# Variants of a helical minibinder against a Rhodococcus SH3b protein

The target was an SH3b domain-containing protein from Rhodococcus. Its site combined nonpolar strand residues, including L42, I79, V91 and I93, with loops bearing F32, P44, P80, P96 and F97.

Target sequence: MPAAFADPVDPDPFGYKDRTSDFVMPLDPGVFGVNAGKPIILSPYGTSRTIECASFHGQSWCRQFDHVGNEHELYQVKIPTGSTEWDYRGVWIYNPF

The 71-residue binder laid two helices across this surface.

Starting design: SLEESLAALQTVRDQLRVLIGLLERRAANAARAGDTRAEAKTRDQVRDWRMPLANFKRKIVEREAQIRANN

Predicted structure:
Amino acid sequence: MPAAFADPVDPDPFGYKDRTSDFVMPLDPGVFGVNAGKPIILSPYGTSRTIECASFHGQSWCRQFDHVGNEHELYQVKIPTGSTEWDYRGVWIYNPF
Amino acid sequence: SLEESLAALQTVRDQLRVLIGLLERRAANAARAGDTRAEAKTRDQVRDWRMPLANFKRKIVEREAQIRANN
Repeated sequence: MPAAFADPVDPDPFGYKDRTSDFVMPLDPGVFGVNAGKPIILSPYGTSRTIECASFHGQSWCRQFDHVGNEHELYQVKIPTGSTEWDYRGVWIYNPF
Repeated sequence: SLEESLAALQTVRDQLRVLIGLLERRAANAARAGDTRAEAKTRDQVRDWRMPLANFKRKIVEREAQIRANN
């Protein structure tokens, strides 16, 4: 059995990781097809500027940097995709404030 | 700046409209296919997005007023 311990994909609460490639824009090909497993980003930059996320106890916090490097919070809206409350697709929305 | 924030709000408002439109088309397609469960689920999603859209519209009006007050 490999000594592959828990995958360190869940950062500590102070560790943001670049997750830009995990997002799709509304008009991206396959948004409701092959890429339906990816969260949607709604922002003035789409995926052209870095999106970072941190996770703690199954909750996530994400931010995006603007053209001058200032961070802006992203807030999540959940689209139900199944019969249970954890069957959802995340839509992350840029906060310009 | 206030102008940059307004432009960002407008962009997100437009993206919300695009997303809602895509979901409306999916609901219509489900209806034509006779998949009433998928249609109902998708129309619930559209309904849920109306509040975020209205909130962004309100924020745009508020930001426009702030810009006018500074001029």

All structures were computed, and the effect of each change was inferred from the modelled interface rather than measured. Each round was built on, and compared with, the best design so far.

## Round 1: R63Y

The binder's R63, in helix 2, rested against target F97. With R63Y installed, the design was predicted to be a far inferior binder and was set aside. No reliable pose emerged; perhaps a rigid ring could not fit where the flexible arginine had.

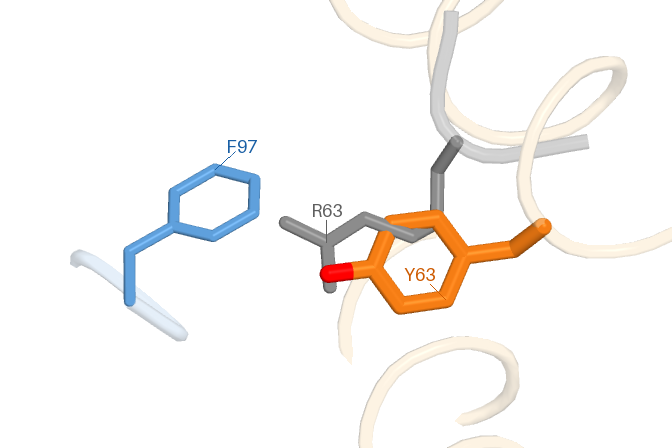
R63Y beside target F97, with the old side chain gray, the new one orange and target residues blue, as in all close-ups. The close-ups each come from a single predicted structure, whose polar contacts are dashed; the discussion ignores those that don't recur across predictions.

## Round 2: L19V+Q45Y

L19 in helix 1 touched target V91, while Q45 in helix 2 lay against target I79 and hydrogen-bonded to the P80 backbone. L19V+Q45Y left predicted affinity far lower and was dropped. The variant could not be placed with confidence. Valine's shorter reach or the loss of glutamine's amide could have been responsible.

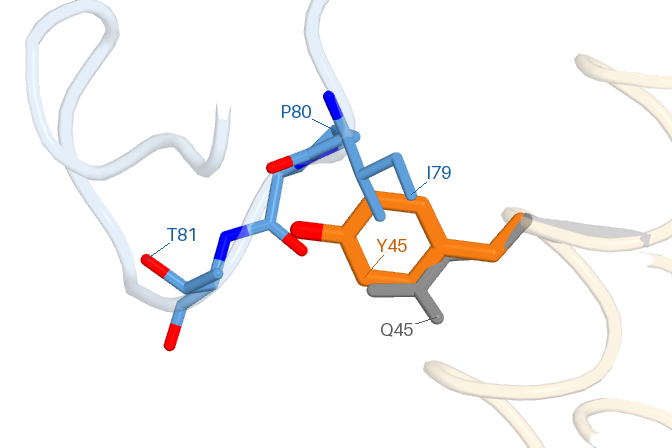
Q45Y near target I79, P80 and T81, with the variant laid onto the earlier pose.

## Round 3: E4R+L9E

In helix 1, E4 grazed target H67, and L9 sat against target P96 and F97. With E4R+L9E, the binder was expected to grip far worse, and neither change was kept. Its pose was uncertain. A carboxylate beside nonpolar rings may have been costly, though E4R could also have contributed.

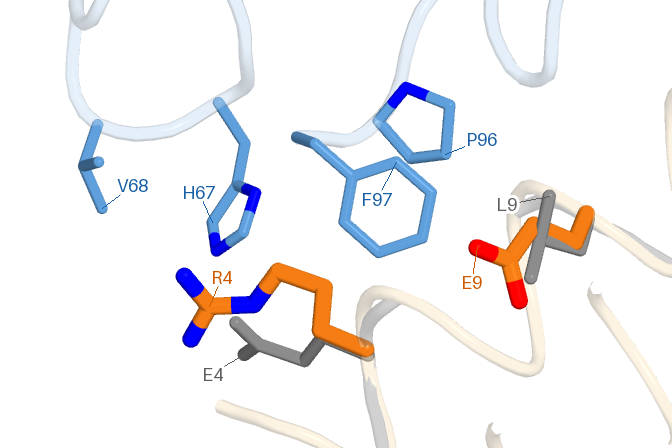
E4R+L9E near target H67, V68, P96 and F97, overlaid on the earlier pose.

## Round 4: Q45M

This change replaced only the binder's Q45, the partner of target I79 and P80. Q45M made a much poorer binder in the prediction, so the starting design stood. No convincing complex formed. Methionine's side chain cannot donate a hydrogen bond, which suggested that the bond to the target backbone mattered.

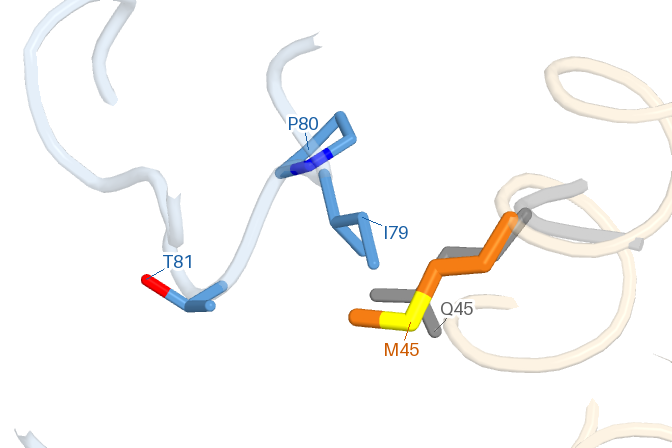
Q45M near target I79, P80 and T81, overlaid on the earlier pose.

## Round 5: K41I+D48I

In helix 2, K41 only brushed target P80, T81 and G82, and D48 had no consistent partner. K41I+D48I left computed affinity far higher and gave the new best design so far. The binder's I41 settled against target T81 and G82, and its I48 against P80. Nonpolar side chains probably covered this uncharged loop more readily than charged ones, which are costly to strip of water. Neither change was tested alone.

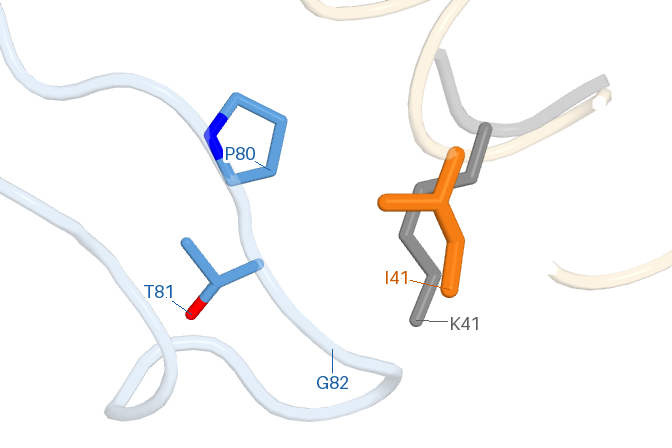
K41I beside target P80, T81 and G82.

## Round 6: R37T

R37 in helix 2 hydrogen-bonded to target S83. With R37T, the modelled grip was about the same, and arginine stayed. Threonine made no lasting contact, so the bond had probably added little, as is common where water competes.

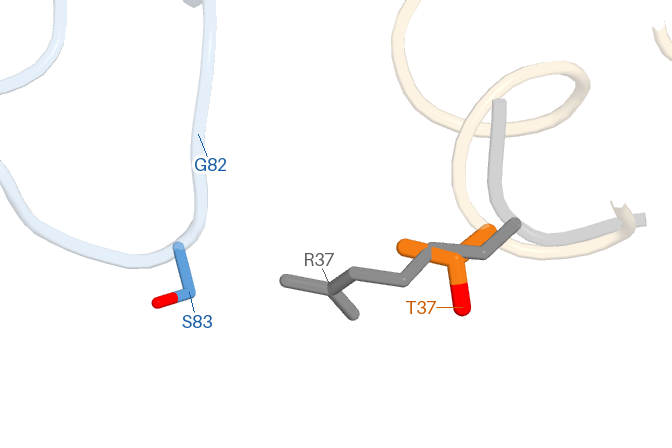
R37T beside target G82 and S83.

## Round 7: L19F

The binder's L19 met the target's strands at V91. With L19F in place, the prediction was for a far inferior binder, and leucine was retained. No dependable pose was found; the larger, stiffer ring may have disturbed the seating of helix 1.

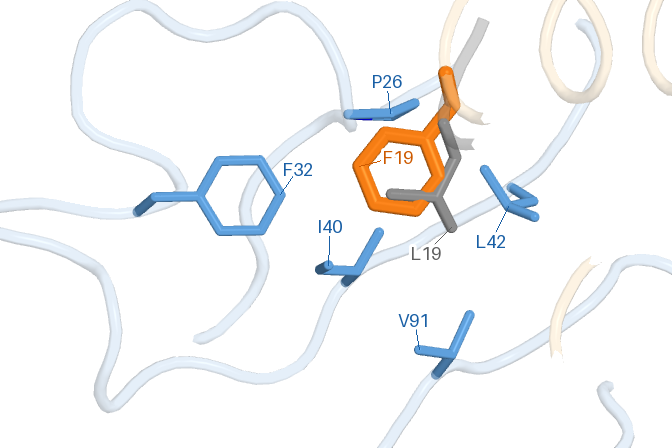
L19F among target P26, F32, I40, L42 and V91.

## Round 8: L9G

The binder's L9 now leaned on target P96. L9G appeared to leave predicted affinity higher and was carried forward. Glycine only skimmed target P96 and F97, but the binder gained contacts elsewhere: S5 hydrogen-bonded to the target's P96 backbone, A8 reached target P44, and L19 reached target P26. Removing the side chain may have let helix 1 settle more closely, outweighing glycine's usual cost in a helix.

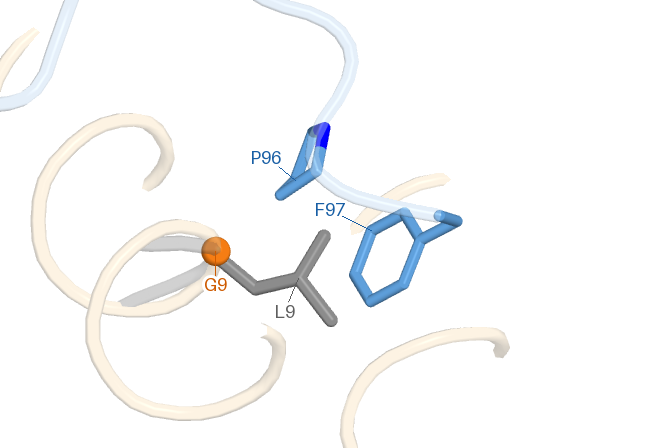
L9G beside target P96 and F97.

## Round 9: R63Q

The binder's R63 still lay against target F97. With R63Q, the binder was expected to hold about equally well, and the change was not adopted. Glutamine preserved the contact. Taken with R63Y, tested on an earlier background, this suggested that flexibility mattered more here than charge.

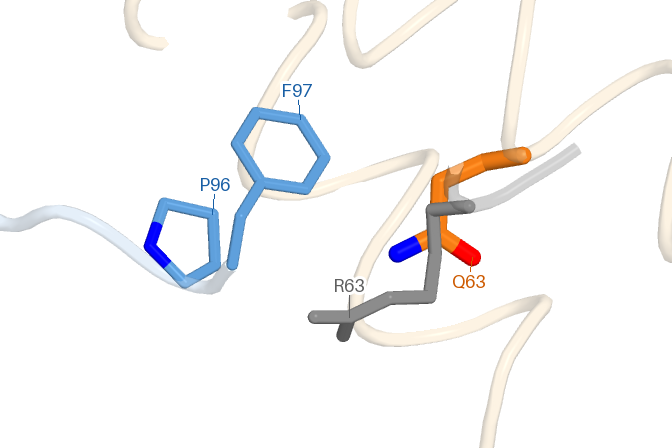
R63Q beside target P96 and F97.

## Round 10: S5D

S5 in helix 1 hydrogen-bonded to the backbone of target P96. S5D yielded a binder predicted to be equivalent, so serine remained. Aspartate lost the bond and made only glancing contact with target P96 and F97, implying that this bond was dispensable.

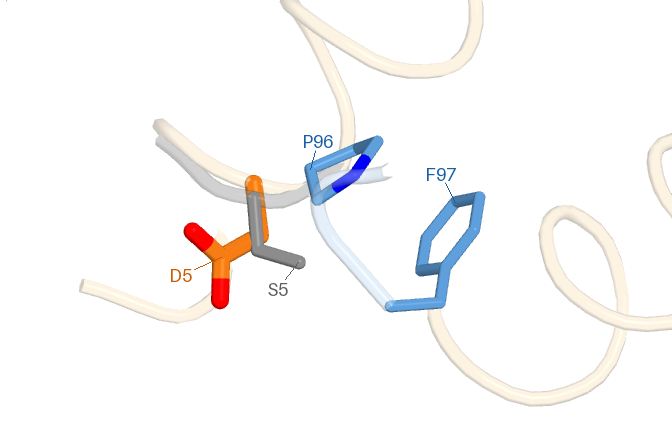
S5D beside target P96 and F97.

## Round 11: V12E

V12 in helix 1 nestled against target L42 and S43. V12E left computed affinity lower and was rejected. Glutamate additionally reached target P44, Y94 and P96. Although some contacts appeared elsewhere, the binder's Q15 lost target L42, and its L19 shifted from target P26 and V91 to F32. Partly burying a charge probably unsettled the helix.

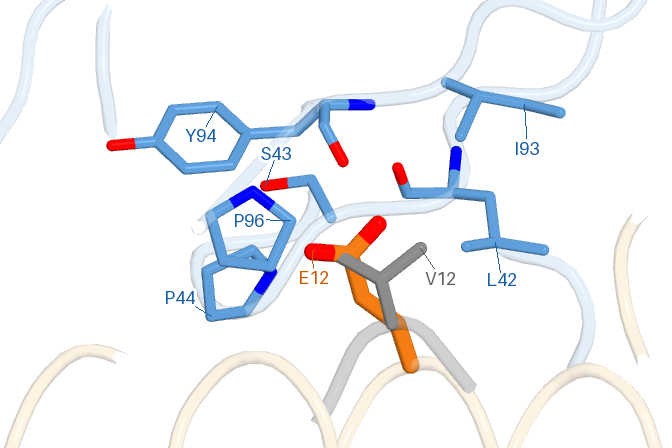
V12E among target L42, S43, P44, Y94 and P96.

## Round 12: Q15L

Q15 in helix 1 touched target L42 and hydrogen-bonded to the S43 backbone. With Q15L, the predicted grip was essentially unchanged, and glutamine was kept. Leucine contacted both target residues, while the binder's V12 lost them and its L19 lost target P26. The new nonpolar contact may have offset these losses and the missing bond.

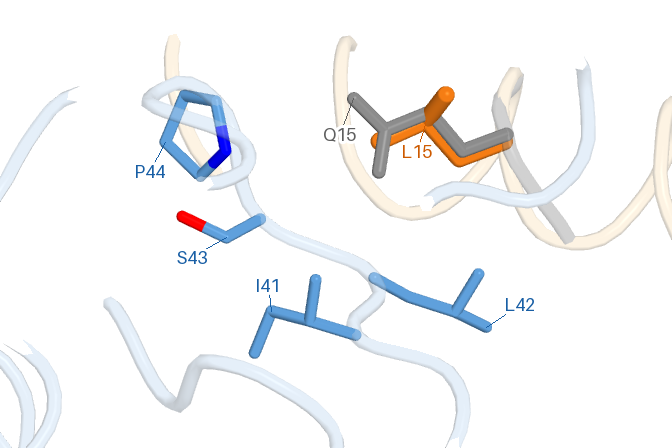
Q15L beside target I41, L42, S43 and P44.

## Round 13: F56A+K59I

In helix 2, F56 covered target P96 and F97, and K59 also met F97. With F56A+K59I installed, the design was computed to be a much weaker binder and was discarded. The binder's I59 still touched target F97, but A56 had no stable contact. Losing the aromatic ring was the likelier cause, though the pairing left that unproven.

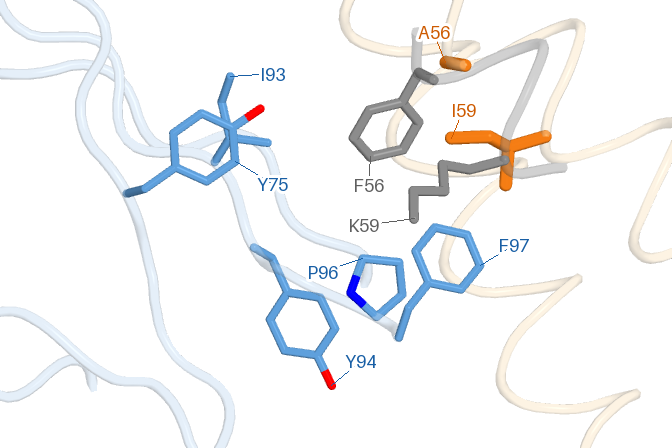
F56A+K59I near target Y75, I93, Y94, P96 and F97.

## Round 14: A8L+L19F

In helix 1, A8 touched target P44 and P96, and L19 touched target P26 and V91. A8L+L19F left expected affinity far lower and went no further. Both positions kept their partners, and F19 added target I40, while the binder's V12 traded target L42 for P44. These contacts did not explain so large a fall. Round 7 cast suspicion on L19F, leaving the effect of A8L unknown.

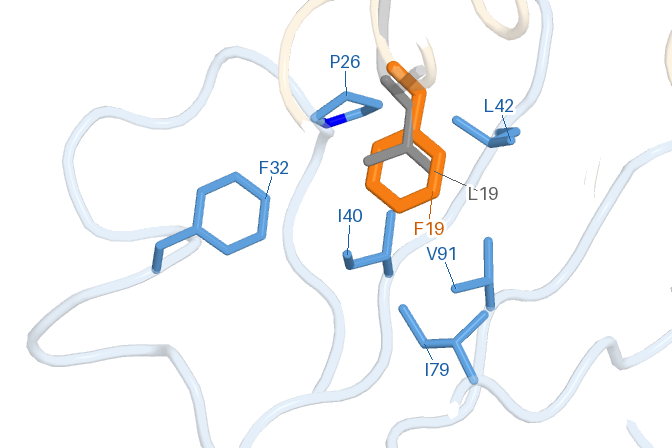
L19F among target P26, F32, I40, L42, I79 and V91.

## Round 15: V12I+V46I

The binder's V12 contacted target L42 and S43, whereas V46 in helix 2 had no regular target partner. With V12I+V46I, the binder was modelled to grip about the same, and both valines stayed. I46 remained out of contact, and I12 reached the same target residues as glutamate had. That pointed to charge, more than size, as the problem with V12E.

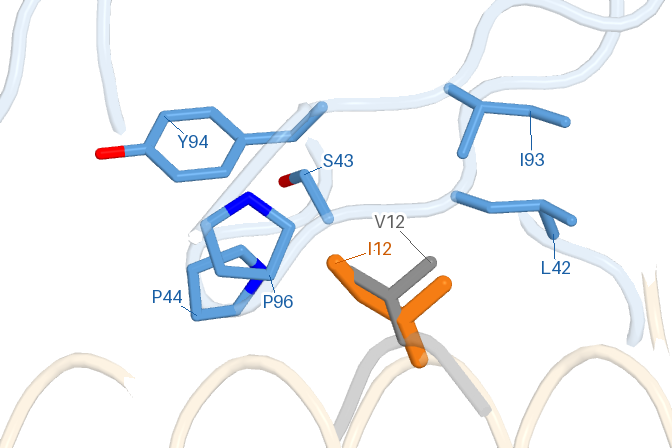
V12I among target L42, S43, P44, Y94 and P96.

## Round 16: W49L

W49 in helix 2 spanned target V77, I79, V91 and I93. With W49L installed, the design was predicted to be a superior binder and became the best design so far. Leucine retained only target I79 and V91. However, the binder's L19 gained target I40, its I41 regained target G82, and its I48 moved from target I79 to P80. A smaller nonpolar side chain may have allowed both helices to seat better.

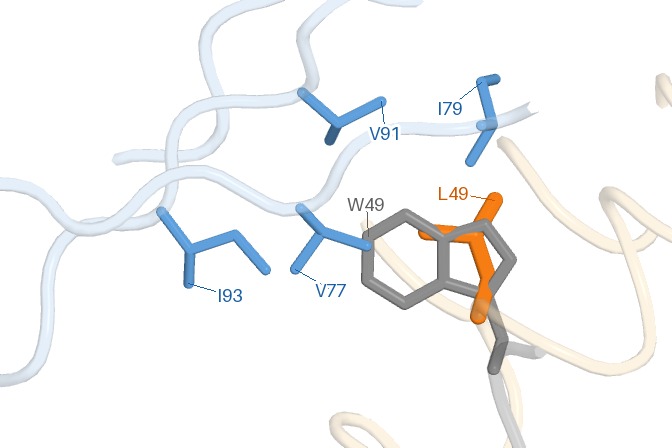
W49L beside target V77, I79, V91 and I93.

## Round 17: K59L

The binder's K59 lay along target F97. K59L left predicted affinity about where it was and was not retained. Leucine made the same contact, suggesting that lysine's hydrocarbon stem already did the job.

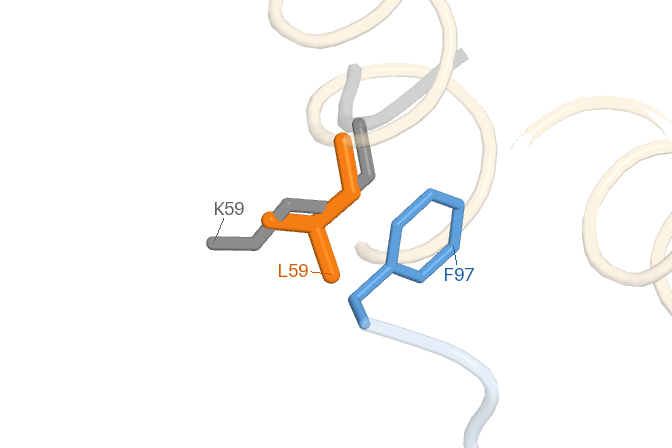
K59L beside target F97.

## The final design: L9G+K41I+D48I+W49L

The variant from round 16 ranked highest overall and was predicted to bind far better than the start, with a confidently modelled interface.

Final design: SLEESLAAGQTVRDQLRVLIGLLERRAANAARAGDTRAEAITRDQVRILRMPLANFKRKIVEREAQIRANN

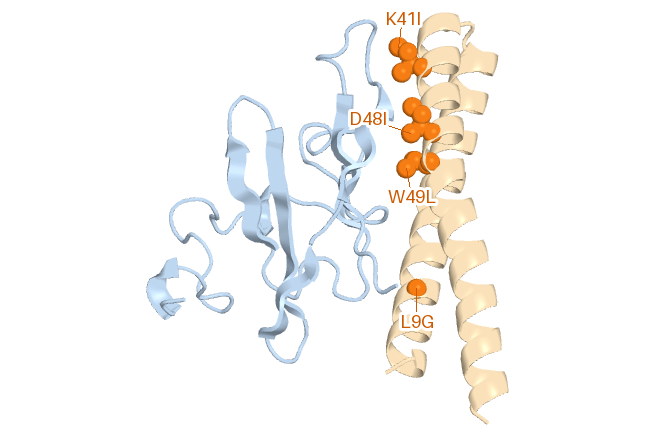
The final complex, with the target pale blue, the binder pale orange and side chains that differ from the start as orange spheres.

## What this target wants from a binder

On helix 1, the predictions favored moderately sized nonpolar side chains: valine or isoleucine at 12 against target L42 and S43, and leucine at 19 against target P26, I40, L42 and V91. Glycine was preferred to leucine at 9. The binder's L22, L23 and R26 covered target F32 but were never varied.

On helix 2, they favored isoleucines at 41 and 48, tested together, along the target's P80–G82 loop, with Q45 bonding to its backbone. Leucine was preferred to tryptophan at 49, and F56 seemed worth preserving against target I93, P96 and F97. Binder positions 5, 15, 37, 59 and 63 each tolerated a replacement without predicted gain.

The predictions argued against glutamate at binder position 12, phenylalanine at 19, tyrosine at 63 and giving up the amide at 45. They also disfavored E4R+L9E, L19V+Q45Y and F56A+K59I as pairs. Overall, they rewarded side chains that appeared to let both helices sit well, even when the changed residue itself touched less of the target.